Q: What is the target, and where does the binder sit?

A: It is a Bet v I/Major latex protein domain-containing protein from the Pentapetalae, a group of flowering plants. The site combines loops and helices, with hydrophobic side chains among charged ones. A 70-residue minibinder faces it with two helices.

Q: Here is the target sequence: MASKLEVDVEVKCNAEKYWESIRDSNTIFPKAFPDQYKCIKVLEGDGKSVGSVRHITYGEGSPLVKESEERVDIVDEADKKVSYSVIGGDLLKYYKNFKATLVITPKGDGSLVKWTCDFEKASAEIPDPNVIKEFAVKNFIELDDYIHKTMQA

And here is the starting binder: SEEERLEREIARLKRRIRSLEVRYDAAENAGDDELALKLFLQLIDAQVARFKAREALERARARREARENQ

How are its variants judged?

A: Every structure and outcome comes from computer prediction, with nothing measured in the laboratory. Each round makes a mutation in the best design so far and compares the result with that design.

Q: What happens with Arg54Asp?

A: Arg54, on the binder's second helix, forms a salt bridge with target Asp35 and rests against target Glu60 and Gly61. The mutation is predicted to be severely damaging. The variant cannot be placed on the target with confidence, probably because a negative charge now faces an acidic patch.

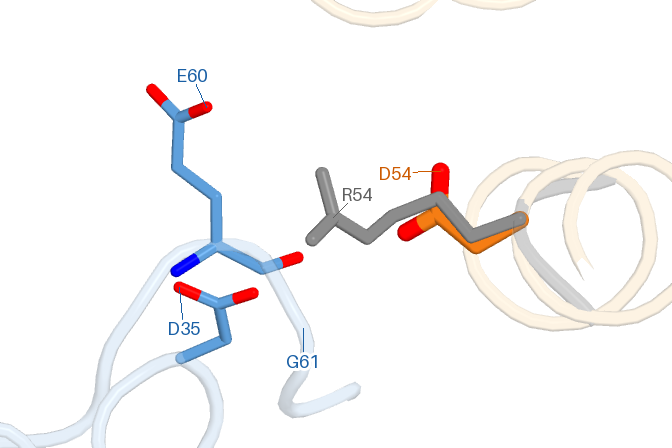
Arg54Asp overlaid on the earlier design's pose, with the old side chain gray, the new one orange, and target Asp35, Glu60 and Gly61 blue. Dashes in these pictures mark polar contacts in a single prediction; a bond that most other predictions lack is treated as absent in the text.

Q: And Lys52Asp?

A: Binder Lys52, on the same helix, pairs with target Glu134. Computed binding goes down, so lysine stays. Aspartate puts a like charge beside Glu134, which likely turns attraction into repulsion. Binder Leu37 also loses contact with target Ile126.

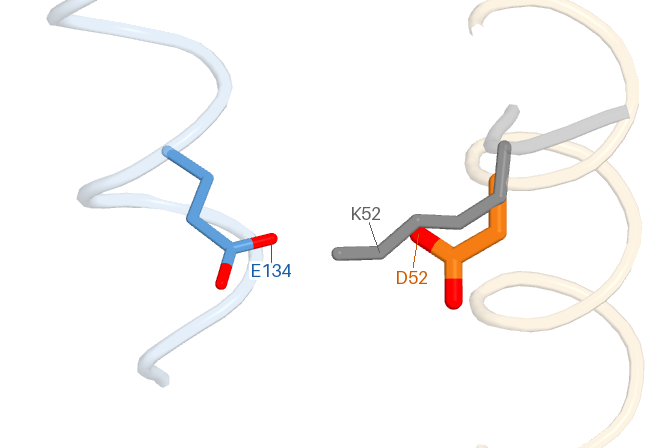
Lys52Asp beside target Glu134.

Q: How does Glu55Asp fare?

A: Binder Glu55 lies against target Lys138 and forms a salt bridge with it, close to the like charge of target Glu142. The change is predicted to be tolerated, without a gain, and is not kept. The shorter aspartate gives up the packing but retains both charge interactions, suggesting that length matters little here.

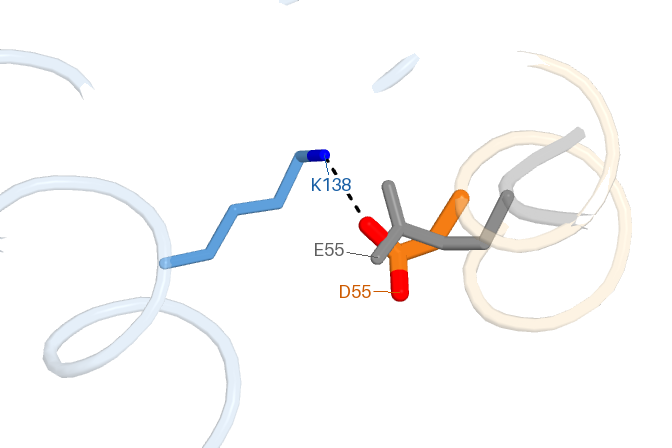
Glu55Asp beside target Lys138.

Q: What about Phe51Asp?

A: Binder Phe51 nestles against target Pro63, Phe135 and Lys138. This variant ranks far worse and is dropped. No reliable bound arrangement emerges. A small charged group is presumably a poor substitute for a ring that covers nonpolar surface, since shielding a charge from water is costly.

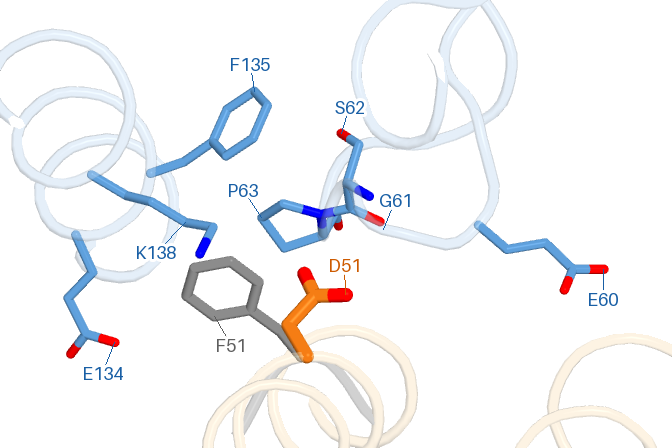
Phe51Asp overlaid on the earlier design's pose, near target Pro63, Phe135 and Lys138.

Q: What does Asp25Trp do?

A: Asp25, on the binder's first helix, only grazes target Lys66. The mutation is predicted to be harmful, so the starting design remains the best so far. Despite its size, tryptophan finds no consistent partner. Losing a weak attraction to Lys66 may contribute, but the contacts offer no firm explanation.

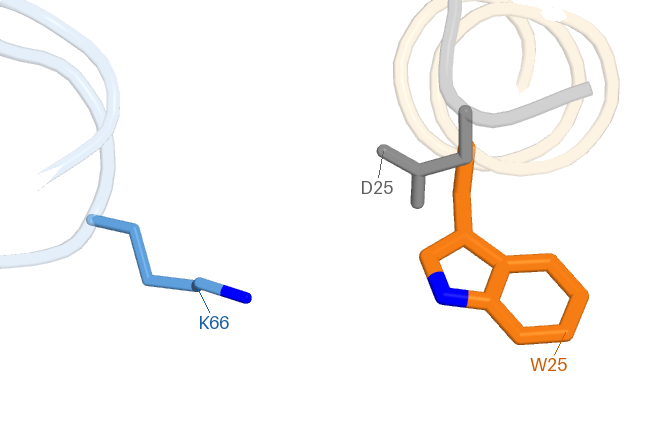
Asp25Trp near target Lys66.

Q: And Leu37Met?

A: Leu37, on the binder's second helix, touches target Tyr94 and Ile126. The variant ranks about the same, and leucine stays. Methionine preserves those contacts and also reaches target Glu125, so either hydrophobic side chain seems adequate.

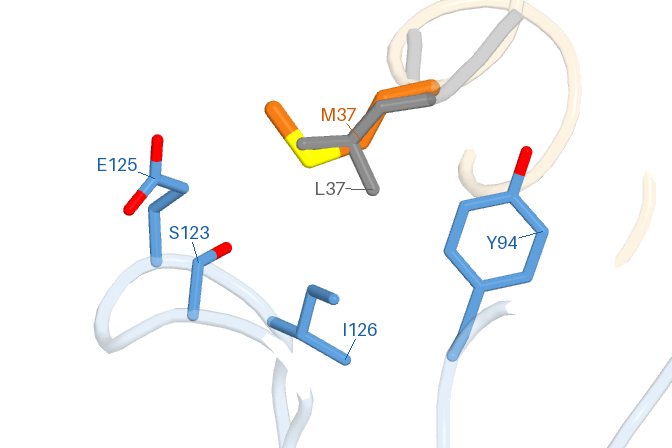
Leu37Met among target Tyr94, Ser123, Glu125 and Ile126.

Q: What comes of Ile44Phe?

A: Ile44, on the binder's second helix, has no lasting contact with the target. Computed binding goes up sharply, making this the best design so far. Phenylalanine settles against target Leu64, Tyr94 and Pro127, apparently reaching hydrophobic surface that isoleucine cannot.

Other contacts rearrange too. Binder Glu21 gains a salt bridge with target Lys66, and binder Phe40 meets target Lys93 and Ile126, while binder Glu28 loses its bridge to Lys93.

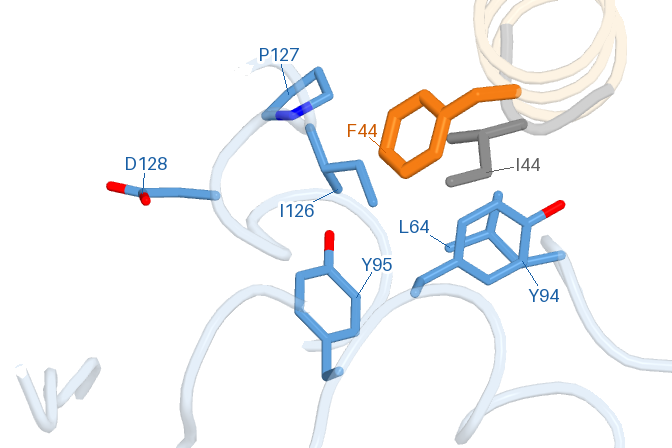
Ile44Phe among target Leu64, Tyr94, Tyr95 and Pro127.

Q: With Phe44 in place, what does Arg54Glu do?

A: Binder Arg54 now forms salt bridges with target Asp35 and Glu60 and a hydrogen bond to the Glu60 backbone. The variant ranks far worse and is discarded. Glutamate merely brushes Glu60, and those bonds disappear. As with aspartate, the likely problem is an acid facing acids, which extra length does not solve.

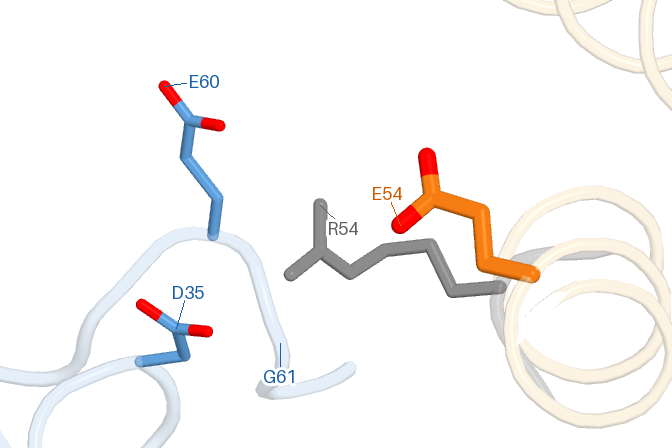
Arg54Glu near target Asp35, Glu60 and Gly61.

Q: How about Phe51Val?

A: In this design, binder Phe51 contacts target Pro63, Val131, Glu134, Phe135 and Lys138. Computed binding goes down steeply, so the ring stays. Valine retains only Pro63. Taken with the aspartate result, this suggests that the position needs both nonpolar character and enough bulk to span from the target's loop to its helix.

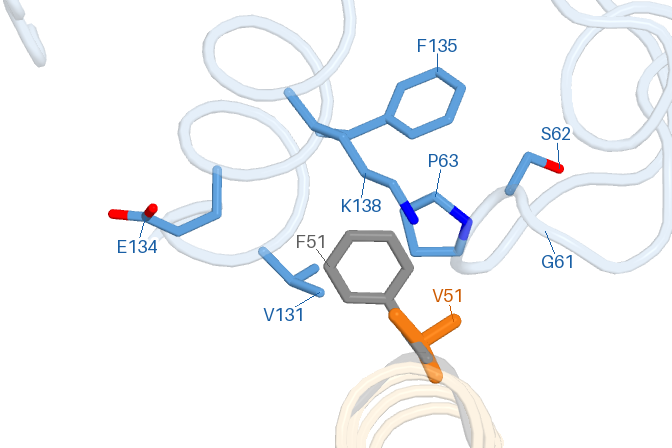
Phe51Val with target Pro63, Val131, Glu134, Phe135 and Lys138.

Q: What is the effect of Val48Tyr?

A: Binder Val48, one helical turn from Phe44, sits against target Val131. The mutation is predicted to be very harmful and is left behind. Tyrosine still touches Val131 and even adds a hydrogen bond to target Glu134. However, binder Glu21 loses target Lys66, and binder Phe40 loses target Lys93 and Ile126. The large ring may disturb how the rest of the binder sits, outweighing its local gains.

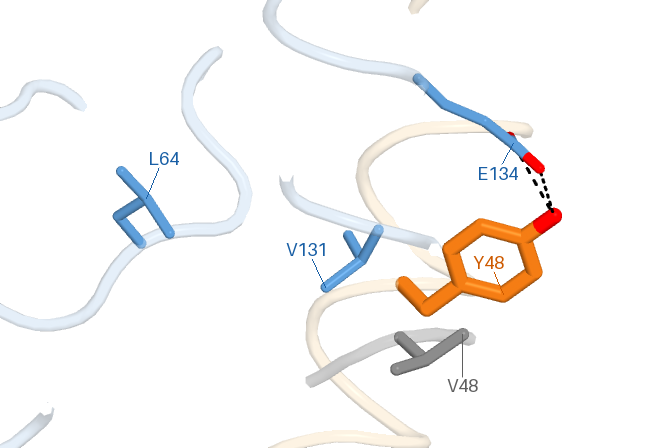
Val48Tyr with target Leu64, Val131 and Glu134.

Q: And Phe44Val?

A: Binder Phe44 lies against target Leu64, Tyr94 and Pro127. This variant ranks worse, so phenylalanine is retained. Valine makes only a glancing contact with target Val65, and the binder shifts position. Like isoleucine, it appears too short to fill the space the ring occupies.

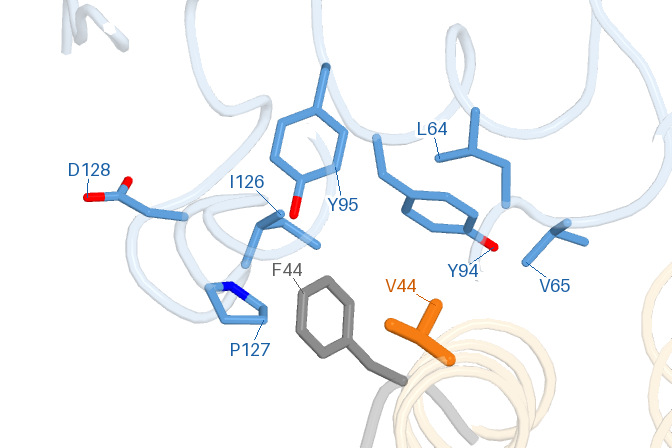
Phe44Val among target Leu64, Val65, Tyr94 and Pro127.

Q: What happens with Val48Thr?

A: Binder Val48 again starts out touching target Val131. The mutation is predicted to be advantageous and joins Phe44 in the best design so far. Threonine keeps that contact. Elsewhere, binder Tyr24 and Leu37 meet target Tyr94 and binder Glu28 regains its bridge to target Lys93, though binder Phe40 and Leu41 lose some packing.

Threonine is about the size of valine, so it plausibly fits where tyrosine does not. Its own contacts do not explain why it outranks valine.

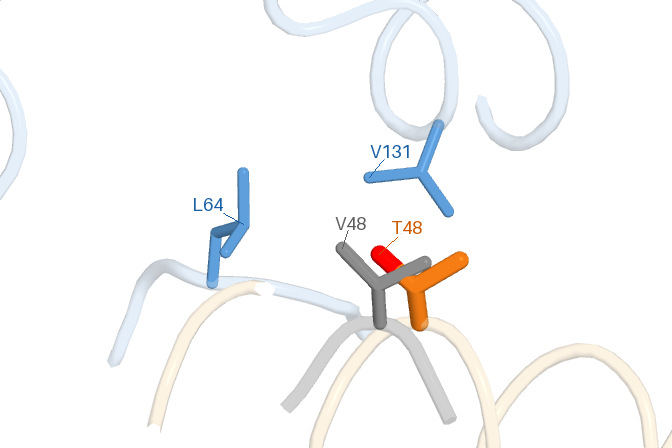
Val48Thr with target Leu64 and Val131.

Q: On Ile44Phe + Val48Thr, what does Lys14Ile do?

A: Lys14, on the binder's first helix, leans on target Glu60 and forms a salt bridge with it. The change is predicted to be harmless, but is not adopted. Isoleucine has no regular partner, while binder Arg50 gains hydrogen bonds to the backbone of target Glu60 and Ser62. These may compensate, or the original bridge may contribute little.

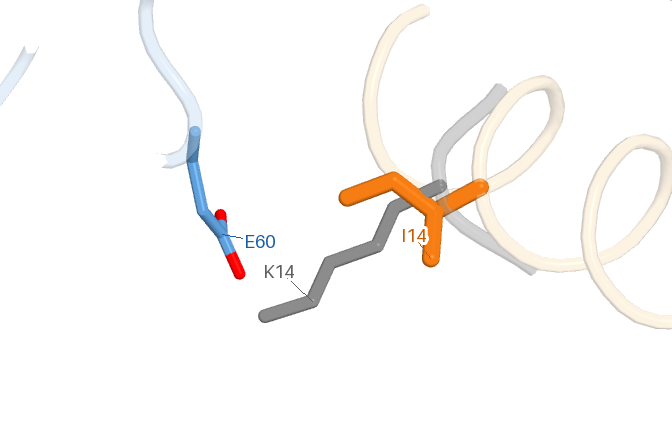
Lys14Ile near target Glu60.

Q: What about Ala36Gly?

A: Ala36, early in the binder's second helix, just skims target Tyr94. Computed binding is essentially unchanged, and alanine stays. The glycine backbone makes a hydrogen bond to Tyr94, as does binder Tyr24, and binder Asp33 pairs with target Lys93. Glycine's tendency to loosen helices might offset these additions.

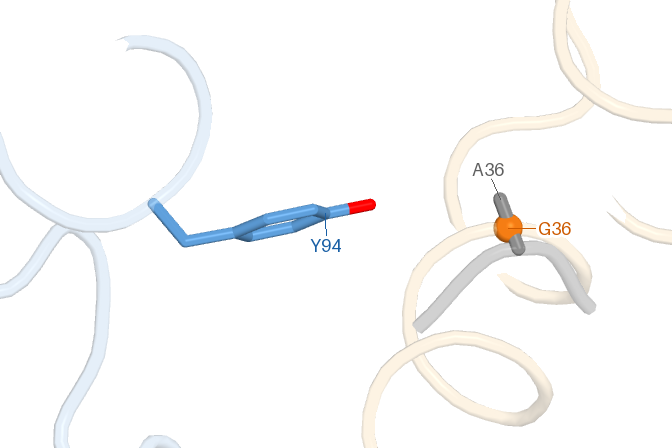
Ala36Gly beside target Tyr94.

Q: How does Phe40Leu turn out?

A: Binder Phe40, a turn before Phe44, rests on target Tyr94 and Tyr95. The variant ranks better and becomes the best design so far. Leucine contacts target Lys93 and Tyr94. Nearby, binder Leu37 reaches target Ser123 and binder Leu41 reaches target Glu125, although binder Glu28 loses its salt bridge again. A smaller hydrophobic side chain may let this stretch of helix sit more comfortably against the target.

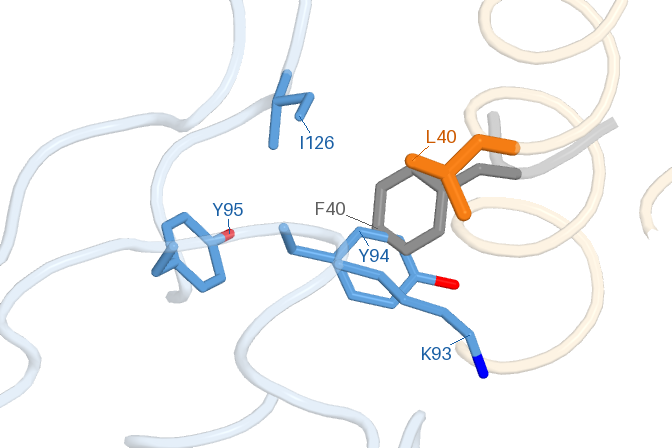
Phe40Leu among target Lys93, Tyr94, Tyr95 and Ile126.

Q: With Leu40 carried forward, what does Arg18Glu do?

A: Arg18, on the binder's first helix, makes no persistent target contact. The charge reversal is predicted to be tolerated, though it is not kept. Glutamate finds no partner either, which probably explains the indifference. Binder Arg50 loses its hydrogen bonds to the target backbone, while binder Gln47 gains one at target Leu64.

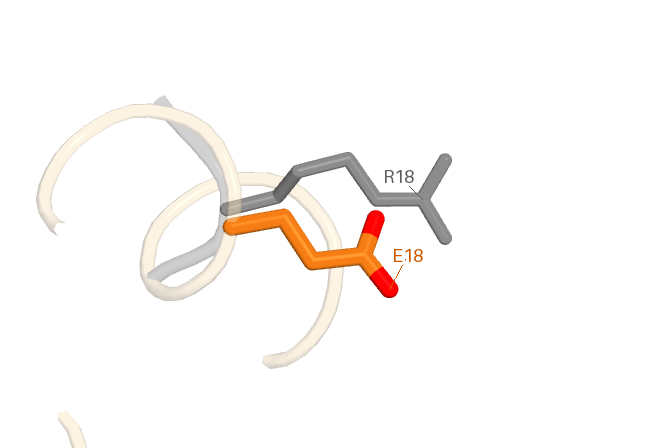
Arg18Glu, with no target residue near enough to show.

Q: And Glu21Asp?

A: Binder Glu21, also on the first helix, forms a salt bridge with target Lys66. Computed binding holds about level in this round, so glutamate stays. Aspartate makes the same bridge, presumably because the flexible lysine can meet either acid.

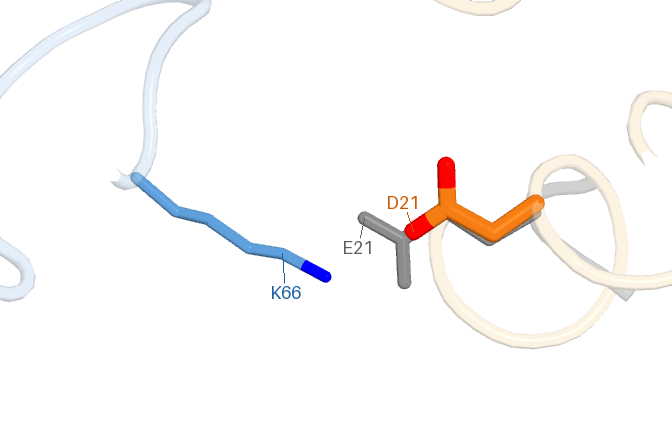
Glu21Asp beside target Lys66.

Q: Which design is best overall?

A: It is Phe40Leu + Ile44Phe + Val48Thr, which ranks far better than the start and has a confidently predicted interface.

Its sequence is: SEEERLEREIARLKRRIRSLEVRYDAAENAGDDELALKLLLQLFDAQTARFKAREALERARARREARENQ

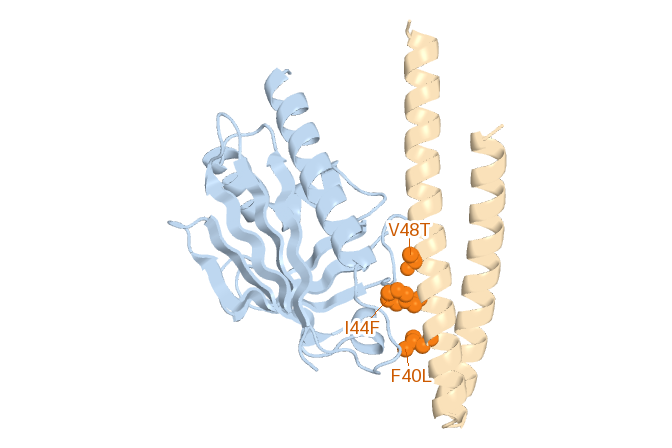
The whole final complex, with the target pale blue, the binder pale orange, and the side chains from Phe40Leu + Ile44Phe + Val48Thr as orange spheres.

Q: What does this target want from a binder?

A: The predictions favor an interface carried mainly by the binder's second helix, with side chains sized to each spot. Phenylalanine suits position 44, against target Leu64, Tyr94 and Pro127, and position 51, between target Pro63 and Phe135. Position 48 favors something compact against target Val131, with threonine ahead of valine. At position 40, beside target Tyr94, leucine is preferred to phenylalanine.

Around that core, they favor positive charges facing the target's acids: binder Arg54 near Asp35 and Glu60, and binder Lys52 near Glu134. Either acid serves at binder positions 21 and 55, opposite target lysines, and positions 14, 18, 36 and 37 each accept the one substitution tried.

They argue against acids at binder positions 51, 52 and 54, valine in place of the rings at 44 and 51, tyrosine at 48 and tryptophan at 25.